Nanobody design against an archaeal Mrr domain protein

The target is the restriction endonuclease type IV Mrr domain-containing protein from a Thermoprotei archaeon.

Target sequence, possibly a single domain: MRDPANVSCGSELEEARDAVRRLLEGEGFKVELGGAVKGESGHEYKFDVVAWKKGRRICLDFAGPEKGTLLLAMAKALDVRDSDFLLLVRHAPSKLVEMLKGCKSFKAIPYEKLSDLLENLKSYLRSG

Starting nanobody, numbered sequentially along the chain: QVQLVESGGGSVQAGGSLRLSCAASGSTSNIFGYGWFRQAPGKEREGVAALIKIGGVTYYADSVKGRFTVSLDNAKNTVYLQMNSLKPEDTALYYCAADRVITFGPIRTRDFDYWGQGTQVTVSA

The predicted pose of the binder on its target:
């Protein structure tokens, strides 16, 4: 039985996540999609992408504009130490950046096209 | 690659003003943050001001708040530091910095990927 109304709307996110994985692997990282990392509190957090290379751990999430998503990202940034945490924000509005103004030591990569994200991420990986 | 070139430094008496410029060239479309740093002789380099391109959000060190203003001319890819009410303690080599990743919070050297060569500001009593 076919369900014609239930076409996946998440394929763009899946493709972006896979592209980020391939970029990280190409830069020498071992990658786990949906990986869990234990914070200082002992709580485990899931990330869209977790990557490791030579004692460097990078955790990446794709952001929605929802307030709850941002609050979770802030909690992760505070609790998961000894890792780079990057929030990947498509179509980042000025209002979102203003909401994050008071956050401490929190990083984001805004992008419009996936290719722009990959270019900036590649540069970030090579500078660190 | 991104290149940053500072200008506008010089000597001024206490209470005076200077405006520093930093022209960014190269692959600037993906630059989302700019910062100004300074280093006095015998001291560590410290963050002075920063600007996030999206939304125009600014940060300032407490020591310069109310006296210095950072701004960006997007059309010219040029960031400015307007320095008013200058004090001898502001004497330092001032550096422009740029970042392809938005960083919220403290203005730290390790968060910026690109650096200029610096321009000297000297404030005499």

All structures and binding effects described here are computed, not measured.

1. How does the binder fare with alanine in place of Gly55, lysine in place of Arg100, serine in place of Gly105 and phenylalanine in place of Asp113? It greatly underperforms its parent, the starting design, in silico. Arg100 originally rests against target Asn120 and Asp113 hydrogen-bonds to target Ser127, while both glycines only graze the surface. The mutant has no reliable pose, and no single change can be blamed.

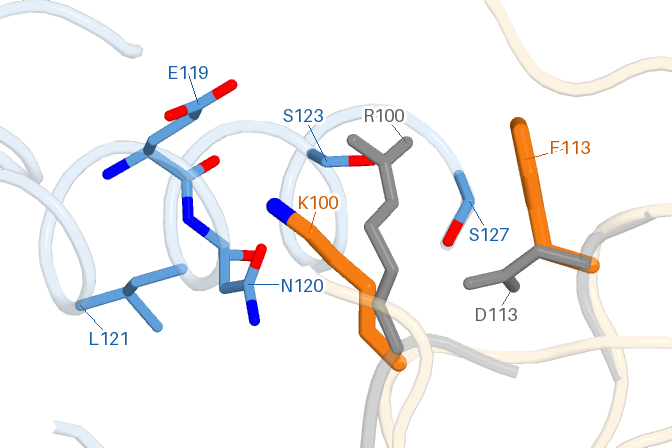
Lysine in place of Arg100 and phenylalanine in place of Asp113, overlaid on the parent's pose near target Asn120 and Ser127, with old side chains gray, new ones orange and target residues blue. In every panel, a dashed line is a polar contact in that particular model; the text follows the consensus of the predictions, so the two can differ.

2. What about asparagine in place of Phe32 and arginine in place of Gly56? The calculation favors this mutant, which becomes the parent. Asn32 touches target Pro110 as phenylalanine did, and position 56 still has no lasting contact. Binder Thr58 gains a backbone hydrogen bond to target Lys101, while binder Phe104 and Asp113 lose their contacts with target Lys101 and Ser127, respectively. These shifts do not clearly explain the gain.

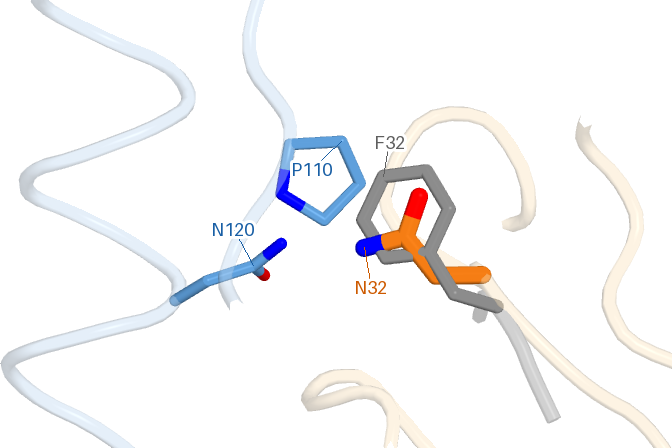
Asparagine in place of Phe32, with target Pro110 and Asn120.

3. What follows from leucine in place of Tyr59 and histidine in place of Arg100? The pair is predicted to diminish binding sharply. In the parent, Tyr59 hydrogen-bonds to the backbone of target Lys101, and Arg100 forms a salt bridge with target Glu119 and hydrogen bonds with target Asn120. Leucine lacks the hydroxyl, and histidine is shorter and mostly neutral, perhaps explaining why the mutant cannot be placed confidently.

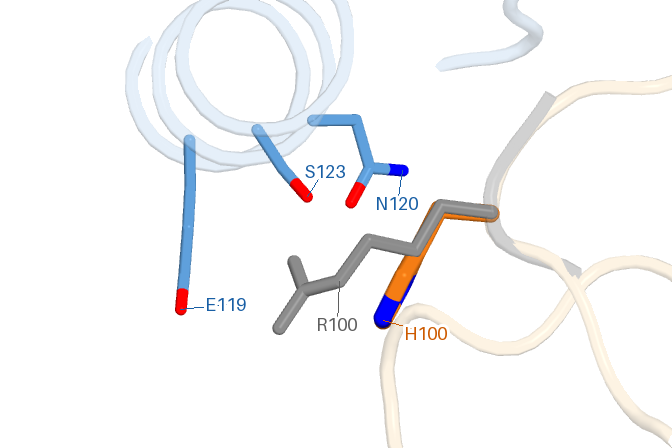
Histidine in place of Arg100, overlaid on the parent's pose near target Glu119 and Asn120.

4. What happens with glutamine in place of Gly33, serine in place of Thr103, glutamate in place of Pro106 and asparagine in place of Arg108? The mutant outperforms in silico, and all four changes carry forward. Glu106 makes a new salt bridge with target Lys104, while Asn108 removes a positive charge near target Lys107. Ser103 still touches that lysine but loses threonine's hydrogen bond, and position 33 stays unengaged. Better charge matching is plausible, though no change is tested alone.

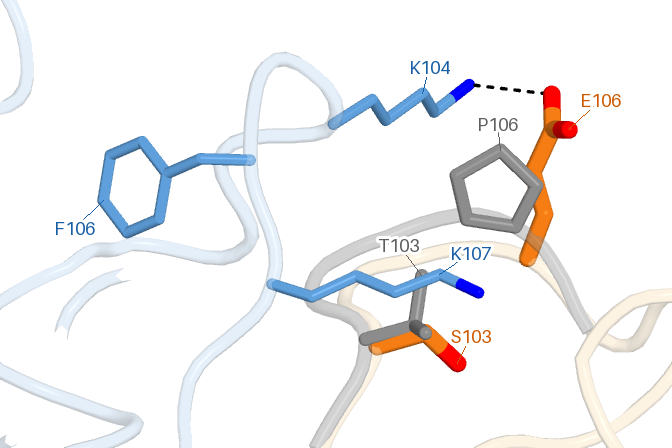
Serine in place of Thr103 and glutamate in place of Pro106, with target Lys104 and Lys107.

5. How do aspartate in place of Ser103 and glycine in place of Phe104 compare? They are strongly disfavored by the calculation, which finds no dependable pose. The parent's Ser103 touches target Lys107, and its Phe104 nestles among target Val97, Leu100, Phe106, Lys107 and Ala108. Glycine would presumably leave this largely nonpolar patch uncovered.

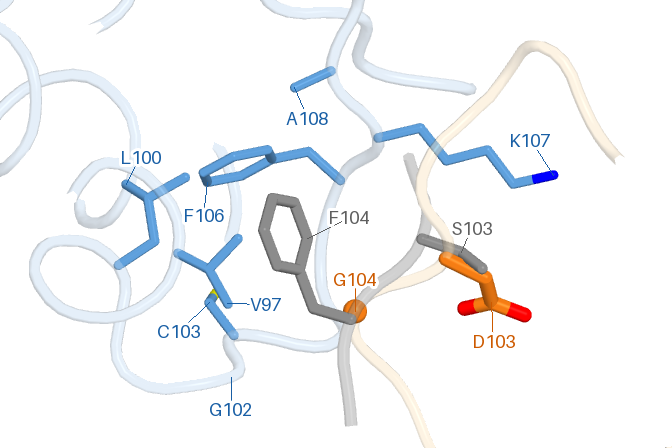
Aspartate in place of Ser103 and glycine in place of Phe104, overlaid on the parent's pose near target Leu100, Phe106 and Lys107.

6. And isoleucine in place of Val101 with glutamate in place of Phe104? Predicted binding diminishes greatly, and the pose becomes uncertain. Val101 fits against target Lys107, Ile109 and Tyr124, where isoleucine might be crowded. Glutamate would bring a charge into the ring's nonpolar site, probably at a cost.

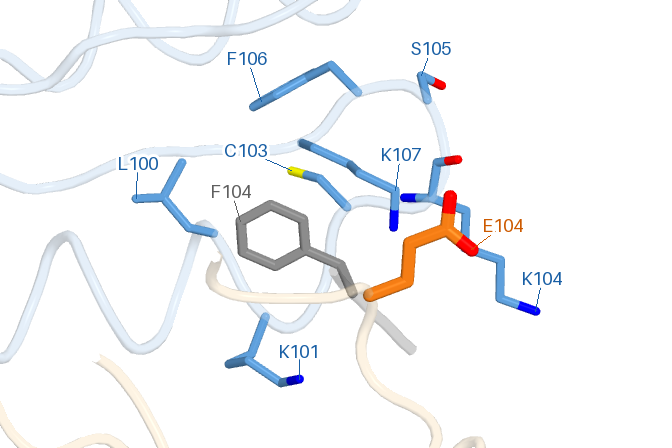
Glutamate in place of Phe104, with target Leu100 and Phe106.

7. What comes of asparagine in place of Arg100 and isoleucine in place of Phe104? The mutant underperforms heavily in silico, with no trustworthy placement. Asparagine cannot reproduce the salt bridge to target Glu119, and branched isoleucine may fit the ring's site poorly despite being nonpolar. Either could be responsible.

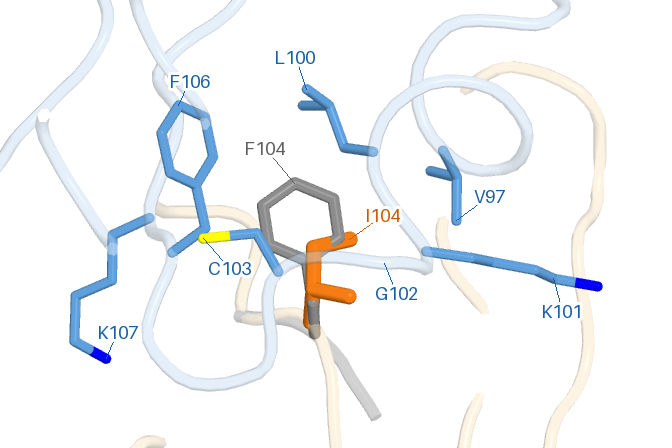
Isoleucine in place of Phe104, with target Val97, Leu100 and Phe106.

8. What is the effect of tyrosine in place of Ile54 and isoleucine in place of Val57? The calculation strongly disfavors them. Tyr54 keeps contact with target Ala92 and Ser94, adds target Pro93 and Val97, and hydrogen-bonds to the Ala92 backbone. Ile57 extends from target Val97 to Glu98 and Lys101. However, binder Arg100 and Tyr114 each lose a hydrogen bond, and binder Phe104 leaves target Val97. Extra bulk here may unsettle contacts elsewhere.

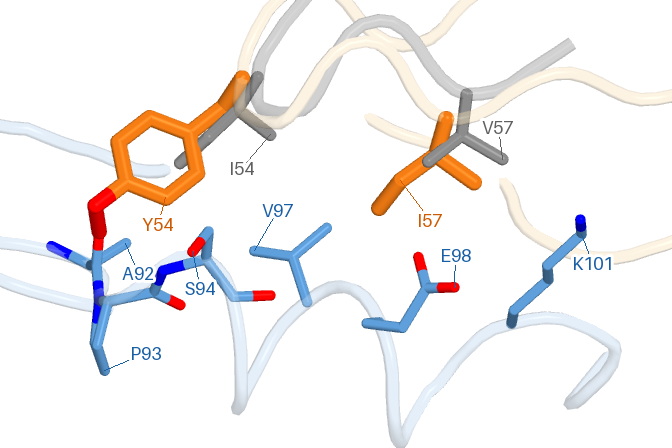
Tyrosine in place of Ile54 and isoleucine in place of Val57, with target Ala92, Val97 and Lys101.

9. How does the binder respond to proline in place of Thr109 and asparagine in place of Asp111? These changes are predicted to boost binding, and the mutant becomes the parent. Position 111 trades a salt bridge with target Lys107 for a hydrogen bond, and position 109 has no steady contact before or after. Binder Ile54 shifts from target Ala92 back to Val97 and Pro110, and binder Val57 regains target Glu98, although binder Glu106 loses its salt bridge. Proline may stiffen the loop, but its contribution is not isolated.

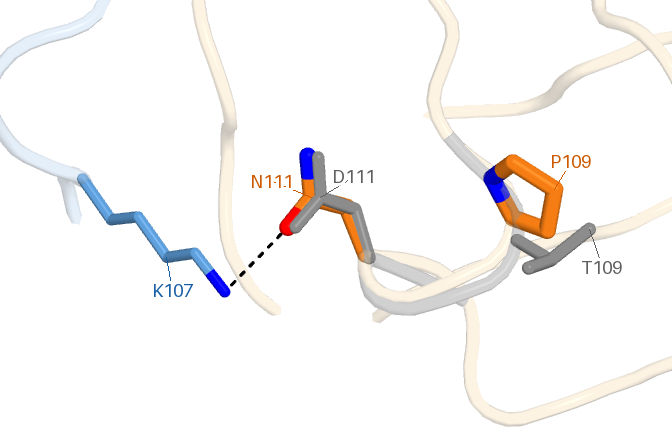
Proline in place of Thr109 and asparagine in place of Asp111, with target Lys107.

10. What do asparagine in place of Arg100 and valine in place of Ile102 do? Together they underperform by a wide margin in silico. Val102 preserves the contacts with target Ala108 and Pro110, and Asn100 still hydrogen-bonds to target Asn120. Yet binder positions 30 and 100 both lose backbone hydrogen bonds to Asn120, and packing at binder Ile54 and Val57 thins, suggesting a looser fit.

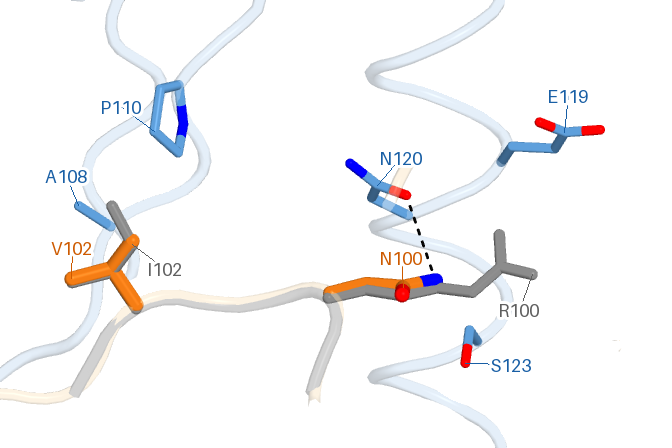
Asparagine in place of Arg100 and valine in place of Ile102, with target Ala108, Pro110 and Asn120.

11. What about tryptophan in place of Ile54, methionine in place of Val57, tyrosine in place of Ser103 and threonine in place of Tyr114? This mutant is heavily disfavored by the calculation and has no convincing pose. The parent's Ile54 and Val57 both lean on target Val97, whereas Ser103 and Tyr114 only brush the target. Three larger side chains may crowd the interface.

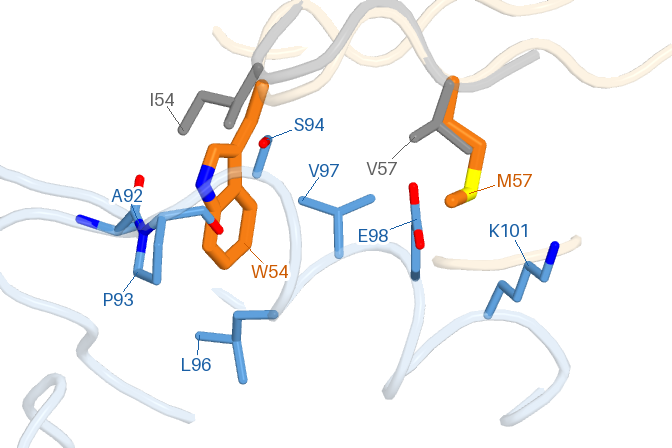
Tryptophan in place of Ile54 and methionine in place of Val57, with target Ser94, Val97 and Glu98.

12. Where do glutamine in place of Tyr59 and methionine in place of Ile102 lead? They are predicted to diminish binding greatly. Met102 retains isoleucine's contacts and adds target Val97, but Gln59 loses both packing and hydrogen bonding with target Lys101. Binder Phe104 also gives up some packing while gaining backbone hydrogen bonds. Losing tyrosine seems the likelier cause.

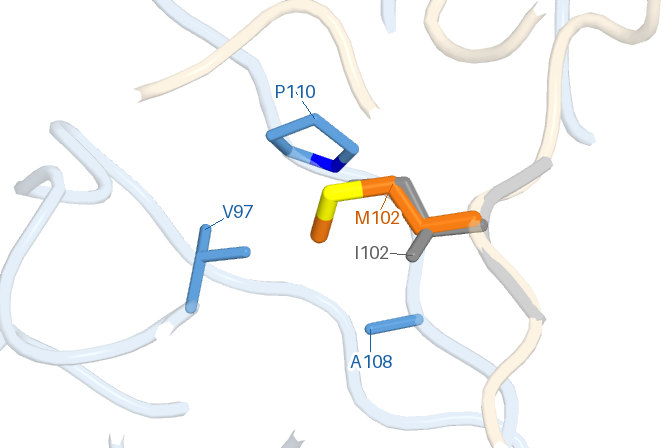
Methionine in place of Ile102, with target Val97, Ala108 and Pro110.

13. How do phenylalanine in place of Val57 and tryptophan in place of Asn111 fare? They underperform severely in silico, leaving the pose unresolved. Val57 lies against the target helix at Val97, Glu98 and Lys101, and Asn111 hydrogen-bonds to target Lys107. A large ring may not fit at one or both sites.

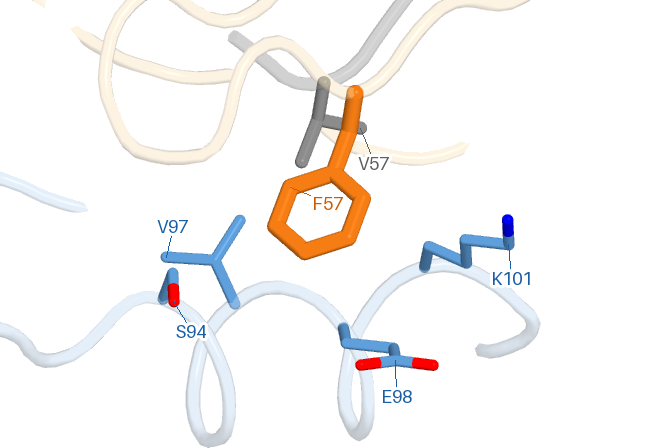
Phenylalanine in place of Val57, with target Val97, Glu98 and Lys101.

14. What results from tyrosine in place of Ile102 and aspartate in place of Asn111? The calculation strongly disfavors the pair and yields no reliable complex. Aspartate at 111 pairs with target Lys107 in earlier parents, so suspicion falls on tyrosine. Its bulk could disrupt the backbone pairing of binder position 102 with target Ala108.

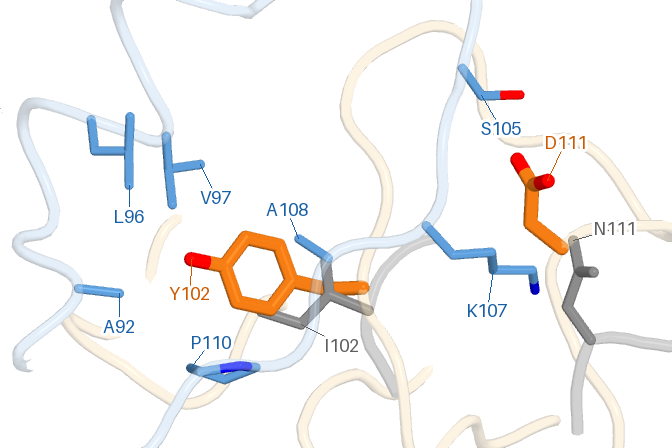
Tyrosine in place of Ile102 and aspartate in place of Asn111, with target Lys107, Ala108 and Pro110.

15. And valine in place of Phe104 with leucine in place of Gly105? Predicted binding diminishes steeply, and no clear pose emerges. Valine would probably cover less of target Leu100, Cys103, Phe106 and Ala108 than the ring does. Gly105 makes a backbone hydrogen bond with target Lys101, a close approach that leucine might block.

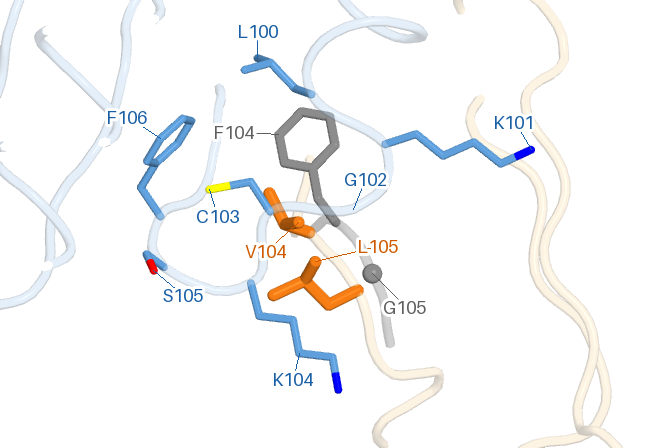
Valine in place of Phe104 and leucine in place of Gly105, overlaid on the parent's pose near target Leu100, Lys101 and Phe106.

16. What happens with asparagine in place of Gly55 and threonine in place of Val101? The mutant greatly underperforms in silico and cannot be positioned with confidence. Threonine resembles valine in shape but would put a hydroxyl against target Ile109 and Tyr124, where a nonpolar group may suit better. Gly55 only skims target Ser94, though its flexibility could matter too.

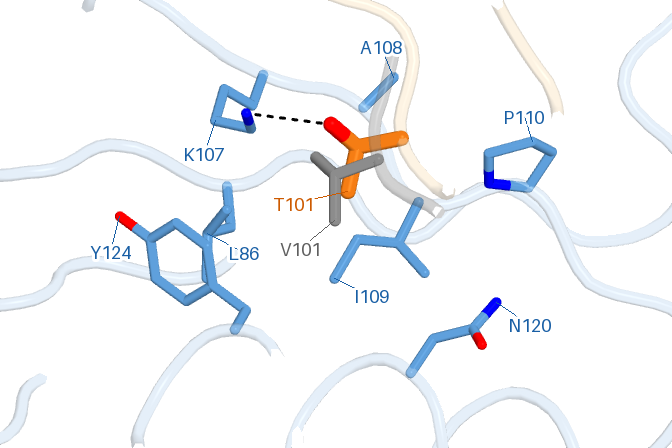
Threonine in place of Val101, with target Lys107, Ile109 and Tyr124.

Mutant 9 is the best design overall, with a confidently modelled interface, and it far outperforms the starting nanobody in silico. It carries Asn32, Gln33, Arg56, Ser103, Glu106, Asn108, Pro109 and Asn111.

Final sequence: QVQLVESGGGSVQAGGSLRLSCAASGSTSNINQYGWFRQAPGKEREGVAALIKIGRVTYYADSVKGRFTVSLDNAKNTVYLQMNSLKPEDTALYYCAADRVISFGEINPRNFDYWGQGTQVTVSA

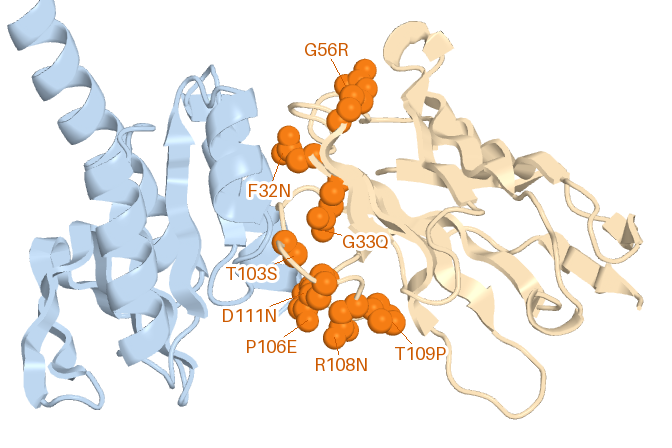
The whole final complex, with the target pale blue, the binder pale orange and side chains that differ from the start as orange spheres.

The predictions favor a binder that keeps the core of its third binding loop: Arg100 hydrogen-bonding to target Asn120, compact nonpolar Val101 and Ile102 along the target strand from Lys107 to Pro110, aromatic Phe104 against target Leu100 and Phe106, and tiny Gly105 beside target Lys101. Along the target helix from Ser94 to Lys101, they favor modest aliphatic side chains at binder positions 54 and 57, with tyrosine at 59.

The favored changes lie around this core, and include glutamate at 106 near target Lys104 and neutral polar residues at 108 and 111 near target Lys107. The calculations argue against replacing binder Tyr59, Arg100 or Phe104, enlarging positions 54 and 57, or altering Val101, Ile102 and the glycines at 55 and 105. Because every mutant combines changes, each of these preferences remains an inference.